# Tuning a nanobody against an Enterococcus nuclease domain protein

The target is an Enterococcus protein containing a Phage-Barnase-EndoU-ColicinE5/D-RelE like nuclease 4 domain.

Target sequence: MENNDILYQAAKIFEEIKSYKIEITIGRKGQAEVFTIIFEDSDFHHLAGLHKLTDIVQVYKQNASIVFSKILEREICLSDLEASSFYTLIQDRISILLSLKNLFFNINSVFKFRKLMIPNSKIRWTYLLEFTYNTTDSGYLFLEEYRAKPANYVCVSNFKKNVDYGSGQIKYTLLQAKAINKISEEEEVLYKNPAYKE

Starting nanobody, numbered sequentially along the chain: EVQLQASGGGFVQPGGSLRLSCAASGSTFSLNAMGWFRQAPGKEREFVSAIIGRVFRASYYADSVKGRFTISRDNSKNTVYLQMNSLRAEDTATYYCAPIVNRNLEPDYDYWGQGTQVTVSS

All structures and changes in binding described here are computed predictions, not measurements.

## 1. What does Gly53Val/Phe56Ser/Arg103Phe do?

This variant is predicted to bind far more weakly than the starting design, our initial baseline, and has no reliable pose. In the baseline, Phe56 of the binder's CDR2 loop nestles among target Ile17, Tyr20, Ile22, Lys101, Phe104, Phe105, Ala179 and Leu190. Small, polar serine probably leaves this greasy pocket empty. Phenylalanine also cannot reproduce the hydrogen bond from CDR3's Arg103 to the target's Ile107 backbone, while Gly53 only grazed the target.

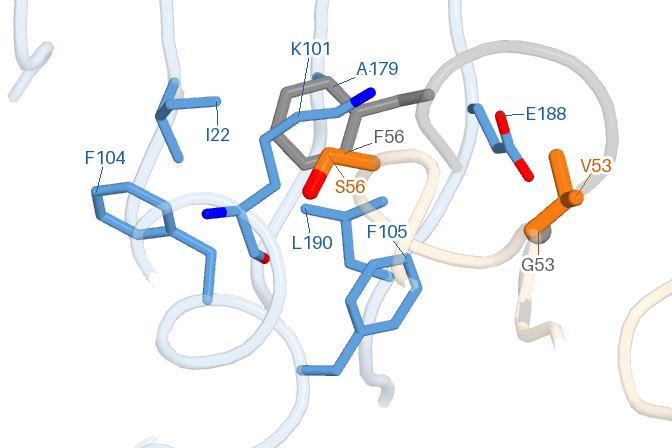
Phe56Ser and Gly53Val laid onto the baseline pose near target Phe104, Phe105 and Glu188, with old side chains gray, new ones orange and target residues blue. These views use one predicted model apiece and draw its polar contacts as dashes; the text follows the consensus of the predictions, so the two can differ.

## 2. How does Val55Arg/Phe56Leu/Arg103Lys fare?

It is expected to be a weaker binder, with no dependable pose. Leucine keeps binder position 56 hydrophobic but lacks the broad ring, and lysine keeps the charge at 103 with fewer hydrogen-bonding options. Val55, whose backbone bonds to target Glu188, becomes long and charged. Any of these could be responsible.

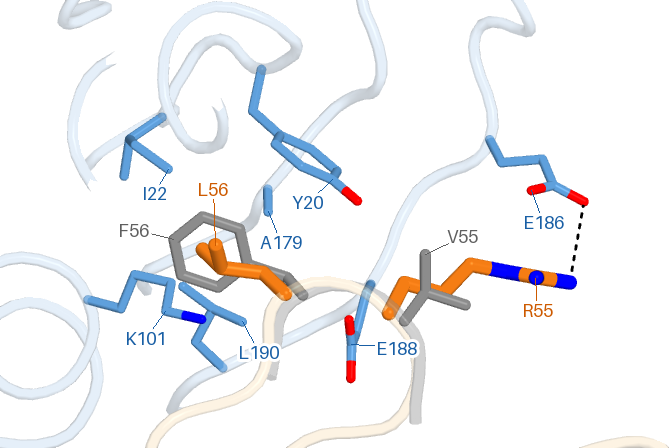
Phe56Leu and Val55Arg with target Tyr20, Ile22, Glu186 and Leu190.

## 3. What comes of Arg54Asn/Arg57Glu/Asn102Asp?

The binder is predicted to bind more weakly, and its placement becomes uncertain. Its Arg54 and Arg57 made backbone hydrogen bonds to target Glu188 and Lys101, respectively, while its Asn102, in CDR3, had no steady contact. Each mutation shifts the charge in the negative direction, which may be unwelcome near the target's glutamates.

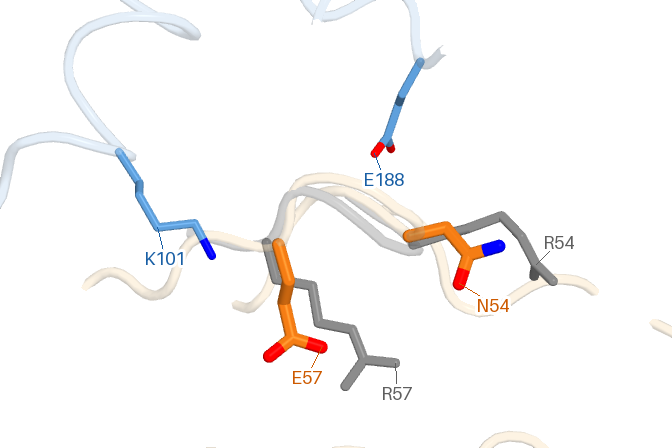
Arg54Asn and Arg57Glu beside target Lys101 and Glu188.

## 4. What is the effect of Phe56Tyr/Arg57Asp?

Predicted binding is much weaker, and no convincing pose emerges. Tyrosine adds just a hydroxyl to the binder's Phe56, but burying that group without a partner could be costly. The simultaneous charge reversal at position 57 may contribute too.

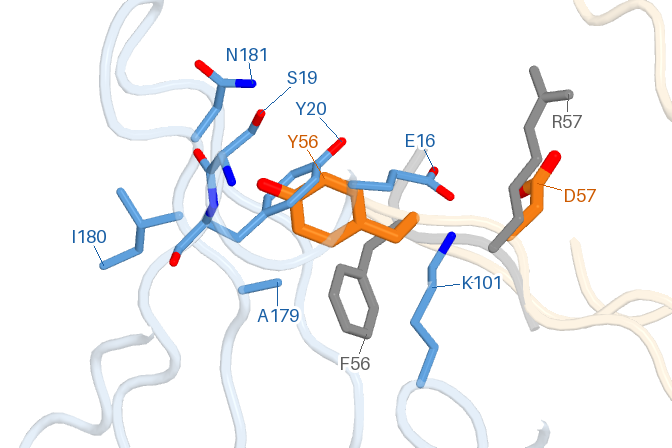
Phe56Tyr and Arg57Asp laid onto the baseline pose near target Tyr20, Lys101 and Ala179.

## 5. Where does Arg54Ser/Phe56Trp/Arg57Leu lead?

It leads to what is expected to be a far weaker binder, again without a trustworthy pose. Tryptophan may be too large for the pocket that holds the binder's Phe56. Both nearby CDR2 arginines disappear as well, so ring size is only one candidate explanation.

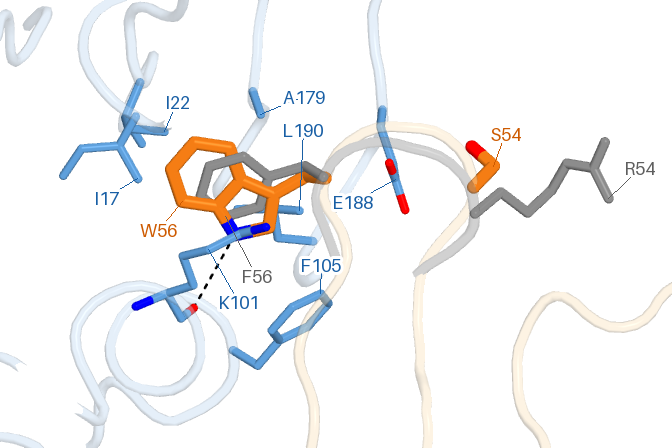
Phe56Trp and Arg54Ser with target Ile17, Ile22, Phe105 and Glu188.

## 6. How does Arg54Asp/Val55Tyr compare?

This pair is predicted to bind more weakly and cannot be placed with confidence. Both original residues use their backbones to bond to Glu188, on a target strand. Aspartate could be repelled by that acidic stretch, and a bulky tyrosine might disturb the close approach of the backbones.

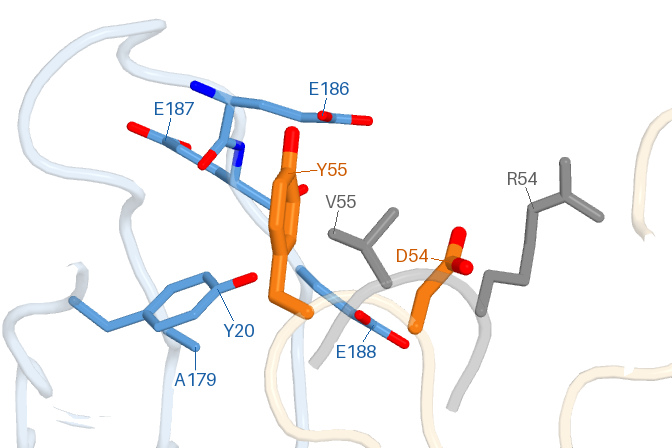
Val55Tyr and Arg54Asp laid onto the baseline pose along target Glu186, Glu187 and Glu188.

## 7. What happens with Asn32Tyr/Arg57Pro?

The variant is predicted to bind more tightly and becomes the baseline. In CDR1, Asn32 had no steady contact, whereas Tyr32 rests against target Glu188. Pro57 keeps the backbone hydrogen bond to target Lys101, and its ring may hold CDR2 in a suitable shape.

Nearby, binder Val55 gains a backbone bond to target Tyr20 and packs against Glu186 and Glu188, although binder Arg103 lets go of target Asn106 and Ile107. The mutations arrive together, so neither can take sole credit.

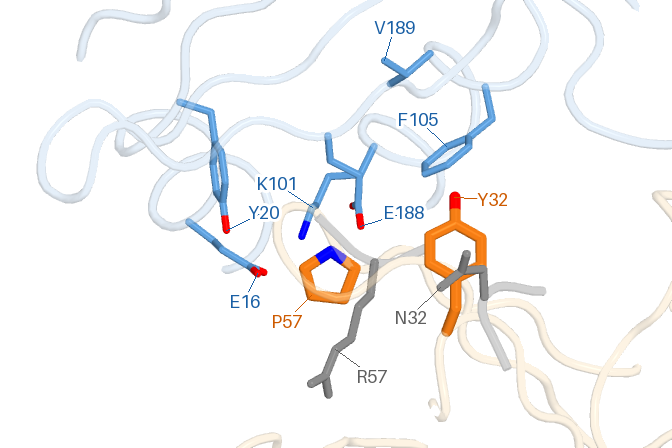
Arg57Pro and Asn32Tyr near target Tyr20, Lys101 and Glu188.

## 8. What does Val55Tyr/Phe56Trp/Ala58Tyr change?

The result is expected to be a much weaker binder than the new baseline, with no reliable pose. All three CDR2 side chains grow where the fit already looks close. Binder Ala58, for example, lies against target Lys101, Asn102 and Phe105, so crowding is a plausible cause.

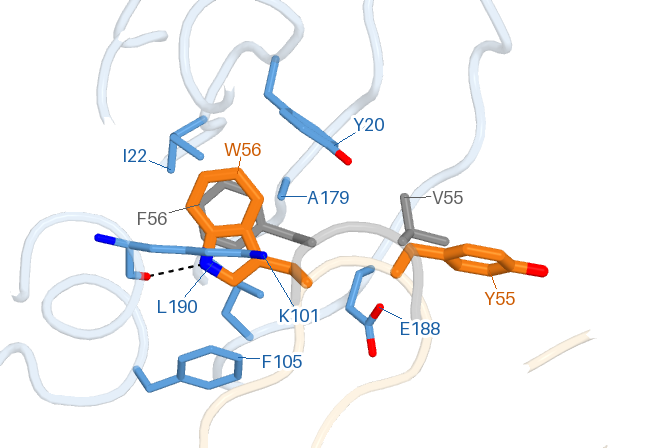
Phe56Trp and Val55Tyr with target Tyr20, Ile22, Phe105 and Glu188.

## 9. How does Phe29Ser/Ile52Arg/Ser59Gln play out?

This combination is expected to be a stronger binder, and it is carried forward as the baseline. Binder Ile52 only brushed target Phe105. Arg52 packs against that ring and hydrogen-bonds to target Asn102 and Asn106, a setting suited to a long side chain with a polar tip.

Binder Gln59 loses the backbone bond that Ser59 made to target Asn102, but neighboring framework residue Tyr60 gains packing against target Ser99 and Tyr133, plus a bond to the Tyr133 backbone. Binder Tyr32 leaves target Glu188, and position 29 has no steady contact before or after. Arg52 is an appealing explanation, though it is not tested alone.

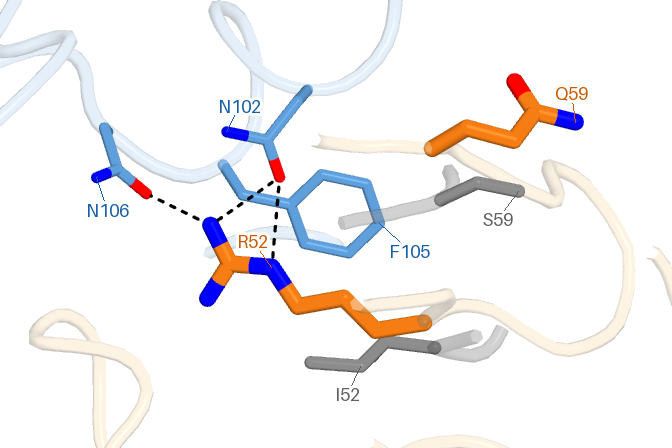
Ile52Arg and Ser59Gln by target Asn102, Phe105 and Asn106.

## 10. What follows from Arg52Ile/Arg54Ile/Val101Leu?

The binder is predicted to bind far more weakly. Returning to Ile52 removes the hydrogen bonds to target Asn102 and Asn106 and most of the contact with Phe105. Binder Ile54 keeps its backbone bond to target Glu188 but loses the salt bridge Arg54 forms with Glu186 in this baseline.

Binder Tyr60 also slips away from target Ser99 and Tyr133. Position 101, in CDR3, has no steady contact either way, so the CDR2 mutations are the likelier cause.

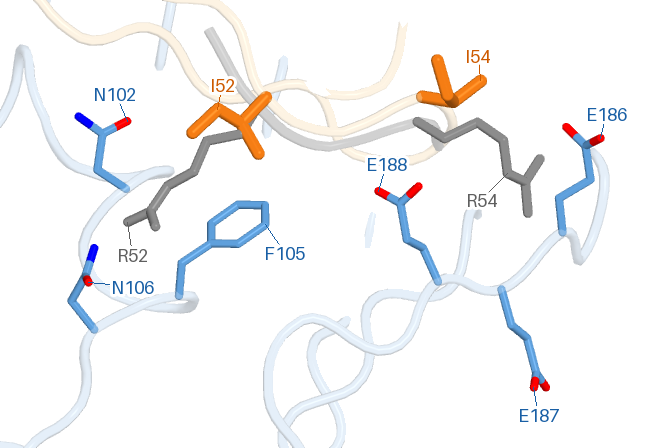
Arg52Ile and Arg54Ile with target Asn102, Phe105, Asn106 and Glu186.

## 11. What does Phe56Gly/Gln59Ile do?

A far weaker binder is expected, and the pose is unresolved. Glycine removes the entire side chain from the target's hydrophobic pocket and makes CDR2 more flexible. Since binder Gln59 only skimmed target Leu98, Ser99 and Asn102, the missing ring probably matters more.

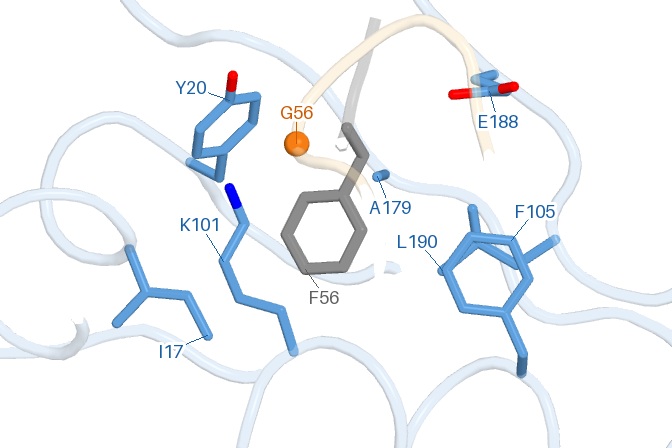
Phe56Gly laid onto the baseline pose amid target Ile17, Tyr20, Phe105 and Leu190.

## 12. How does Arg54Phe/Gln59Ser/Asn104Asp fare?

It is predicted to bind about as tightly as the baseline, which stays in place. Binder Phe54 gives up the salt bridge to target Glu186 but retains the backbone bond to Glu188. Ser59 touches the target as lightly as Gln59 did, and CDR3's Asp104 loses a faint contact with target Thr135.

Binder Tyr32 returns to target Glu188, while binder Phe56 loses touch with target Phe104. The salt bridge appears dispensable here, which points toward position 52 as the larger factor in trial 10.

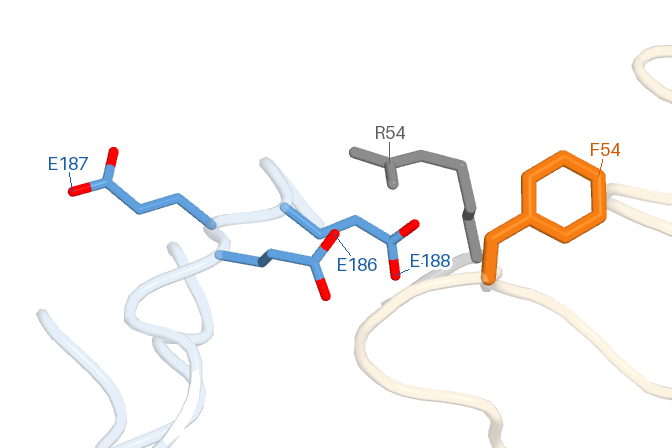
Arg54Phe alongside target Glu186, Glu187 and Glu188.

## 13. What is the effect of Arg103Glu/Asn104Leu?

This CDR3 variant is expected to be a weaker binder. In the current baseline, Arg103 again packs against target Asn106, and it hydrogen-bonds to the backbones of target Phe105 and Ile107. Glutamate cannot donate such bonds to backbone carbonyls and makes no steady contact. Neither does binder Leu104, but Asn104 had little to lose, so the arginine likely accounts for most of the drop.

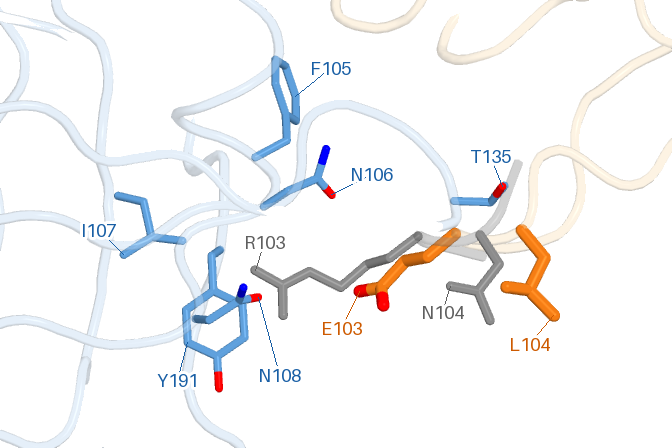
Arg103Glu and Asn104Leu near target Phe105, Asn106, Ile107 and Thr135.

## 14. What comes of Val55Ile/Phe56Val/Ala58Phe?

Much weaker binding is predicted, with no credible pose. Valine probably underfills the pocket occupied by binder Phe56, while a ring at position 58 may collide with the target helix bearing Asn102 and Phe105. Isoleucine is a milder change, although binder Val55 already sits snugly against target Glu186, Glu187 and Glu188.

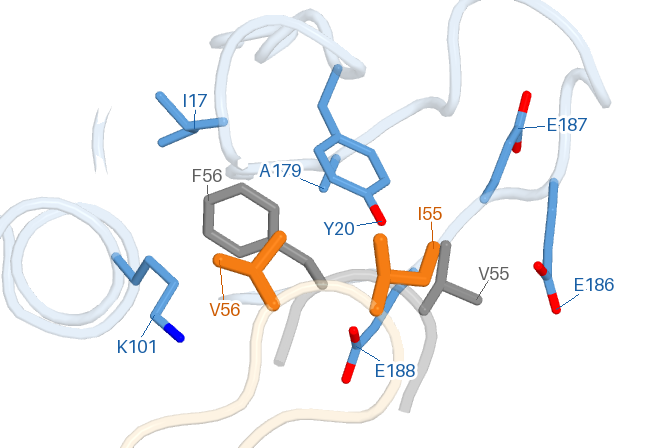
Phe56Val and Val55Ile with target Ile17, Tyr20, Ala179 and Glu188.

## 15. How does Arg54Phe/Phe56His compare?

The pair is predicted to bind far more weakly and yields no settled pose. Arg54Phe was tolerated in trial 12, albeit with other mutations, so suspicion falls on histidine. Its ring is aromatic but smaller and more polar than phenylalanine's, probably a poor match for the target's hydrophobic pocket.

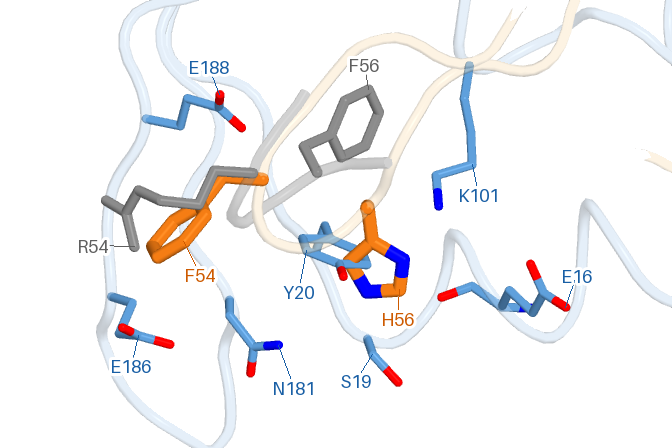
Phe56His and Arg54Phe laid onto the baseline pose near target Tyr20, Lys101 and Glu186.

## 16. What happens with Arg52Lys/Val55Ile/Arg103Asn?

This variant is expected to be a weaker binder. Binder Lys52 still packs against target Phe105 but loses the bonds to Asn102 and Asn106, suggesting that positive charge alone is insufficient. The shorter Asn103 only grazes target Asn106, and Ile55 keeps its backbone bonds while losing contact with target Glu187.

Elsewhere, binder Arg54, Phe56 and Tyr60 lose their contacts with target Glu186, Phe104 and Ser99, respectively. New contacts from binder Tyr32 to target Glu188 and from binder Gln59 to target Asn102 apparently do not compensate.

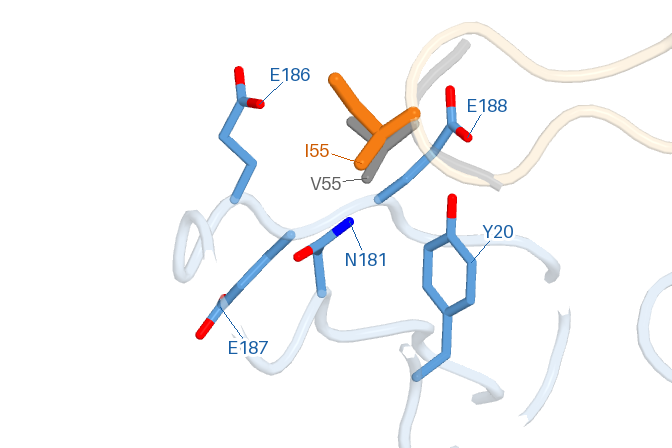
Val55Ile beside target Tyr20, Glu186, Glu187 and Glu188.

## What does this target want from a binder?

The best design comes from trial 9 and carries Phe29Ser/Asn32Tyr/Ile52Arg/Arg57Pro/Ser59Gln. It is predicted to bind far more tightly than the starting nanobody, with moderate confidence in the modelled interface.

Final sequence: EVQLQASGGGFVQPGGSLRLSCAASGSTSSLYAMGWFRQAPGKEREFVSAIRGRVFPAQYYADSVKGRFTISRDNSKNTVYLQMNSLRAEDTATYYCAPIVNRNLEPDYDYWGQGTQVTVSS

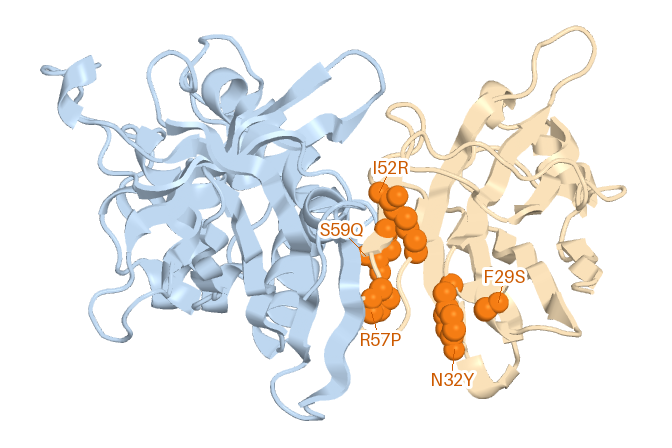
The whole final complex, with the target pale blue, the binder pale orange and side chains that differ from the start as orange spheres.

The predictions favor an interface centered on CDR2, with binder Phe56 filling the target's hydrophobic pocket. Every variant replacing it fares worse, though each also carries other mutations. Around it, they favor compact Val55 and Ala58, Pro57 as a possible loop brace, and backbone bonds from this stretch to target Tyr20, Lys101 and Glu188.

They also favor arginine at binder position 52, reaching target Asn102 and Asn106, and at 103, bonding to the target's Phe105 and Ile107 backbones. Binder position 54 seems more forgiving while its backbone bond survives. The framework adds Tyr60 against target Tyr133, along with Lys66, Gly67 and Ser86 bonding to target Ser95, Gln9 and Asn4, although none of these is mutated.

The predictions argue against smaller, larger or more polar residues at binder position 56, bulky rings at 55 and 58, acidic residues at 54, 57 and 103, and lysine in place of either hydrogen-bonding arginine.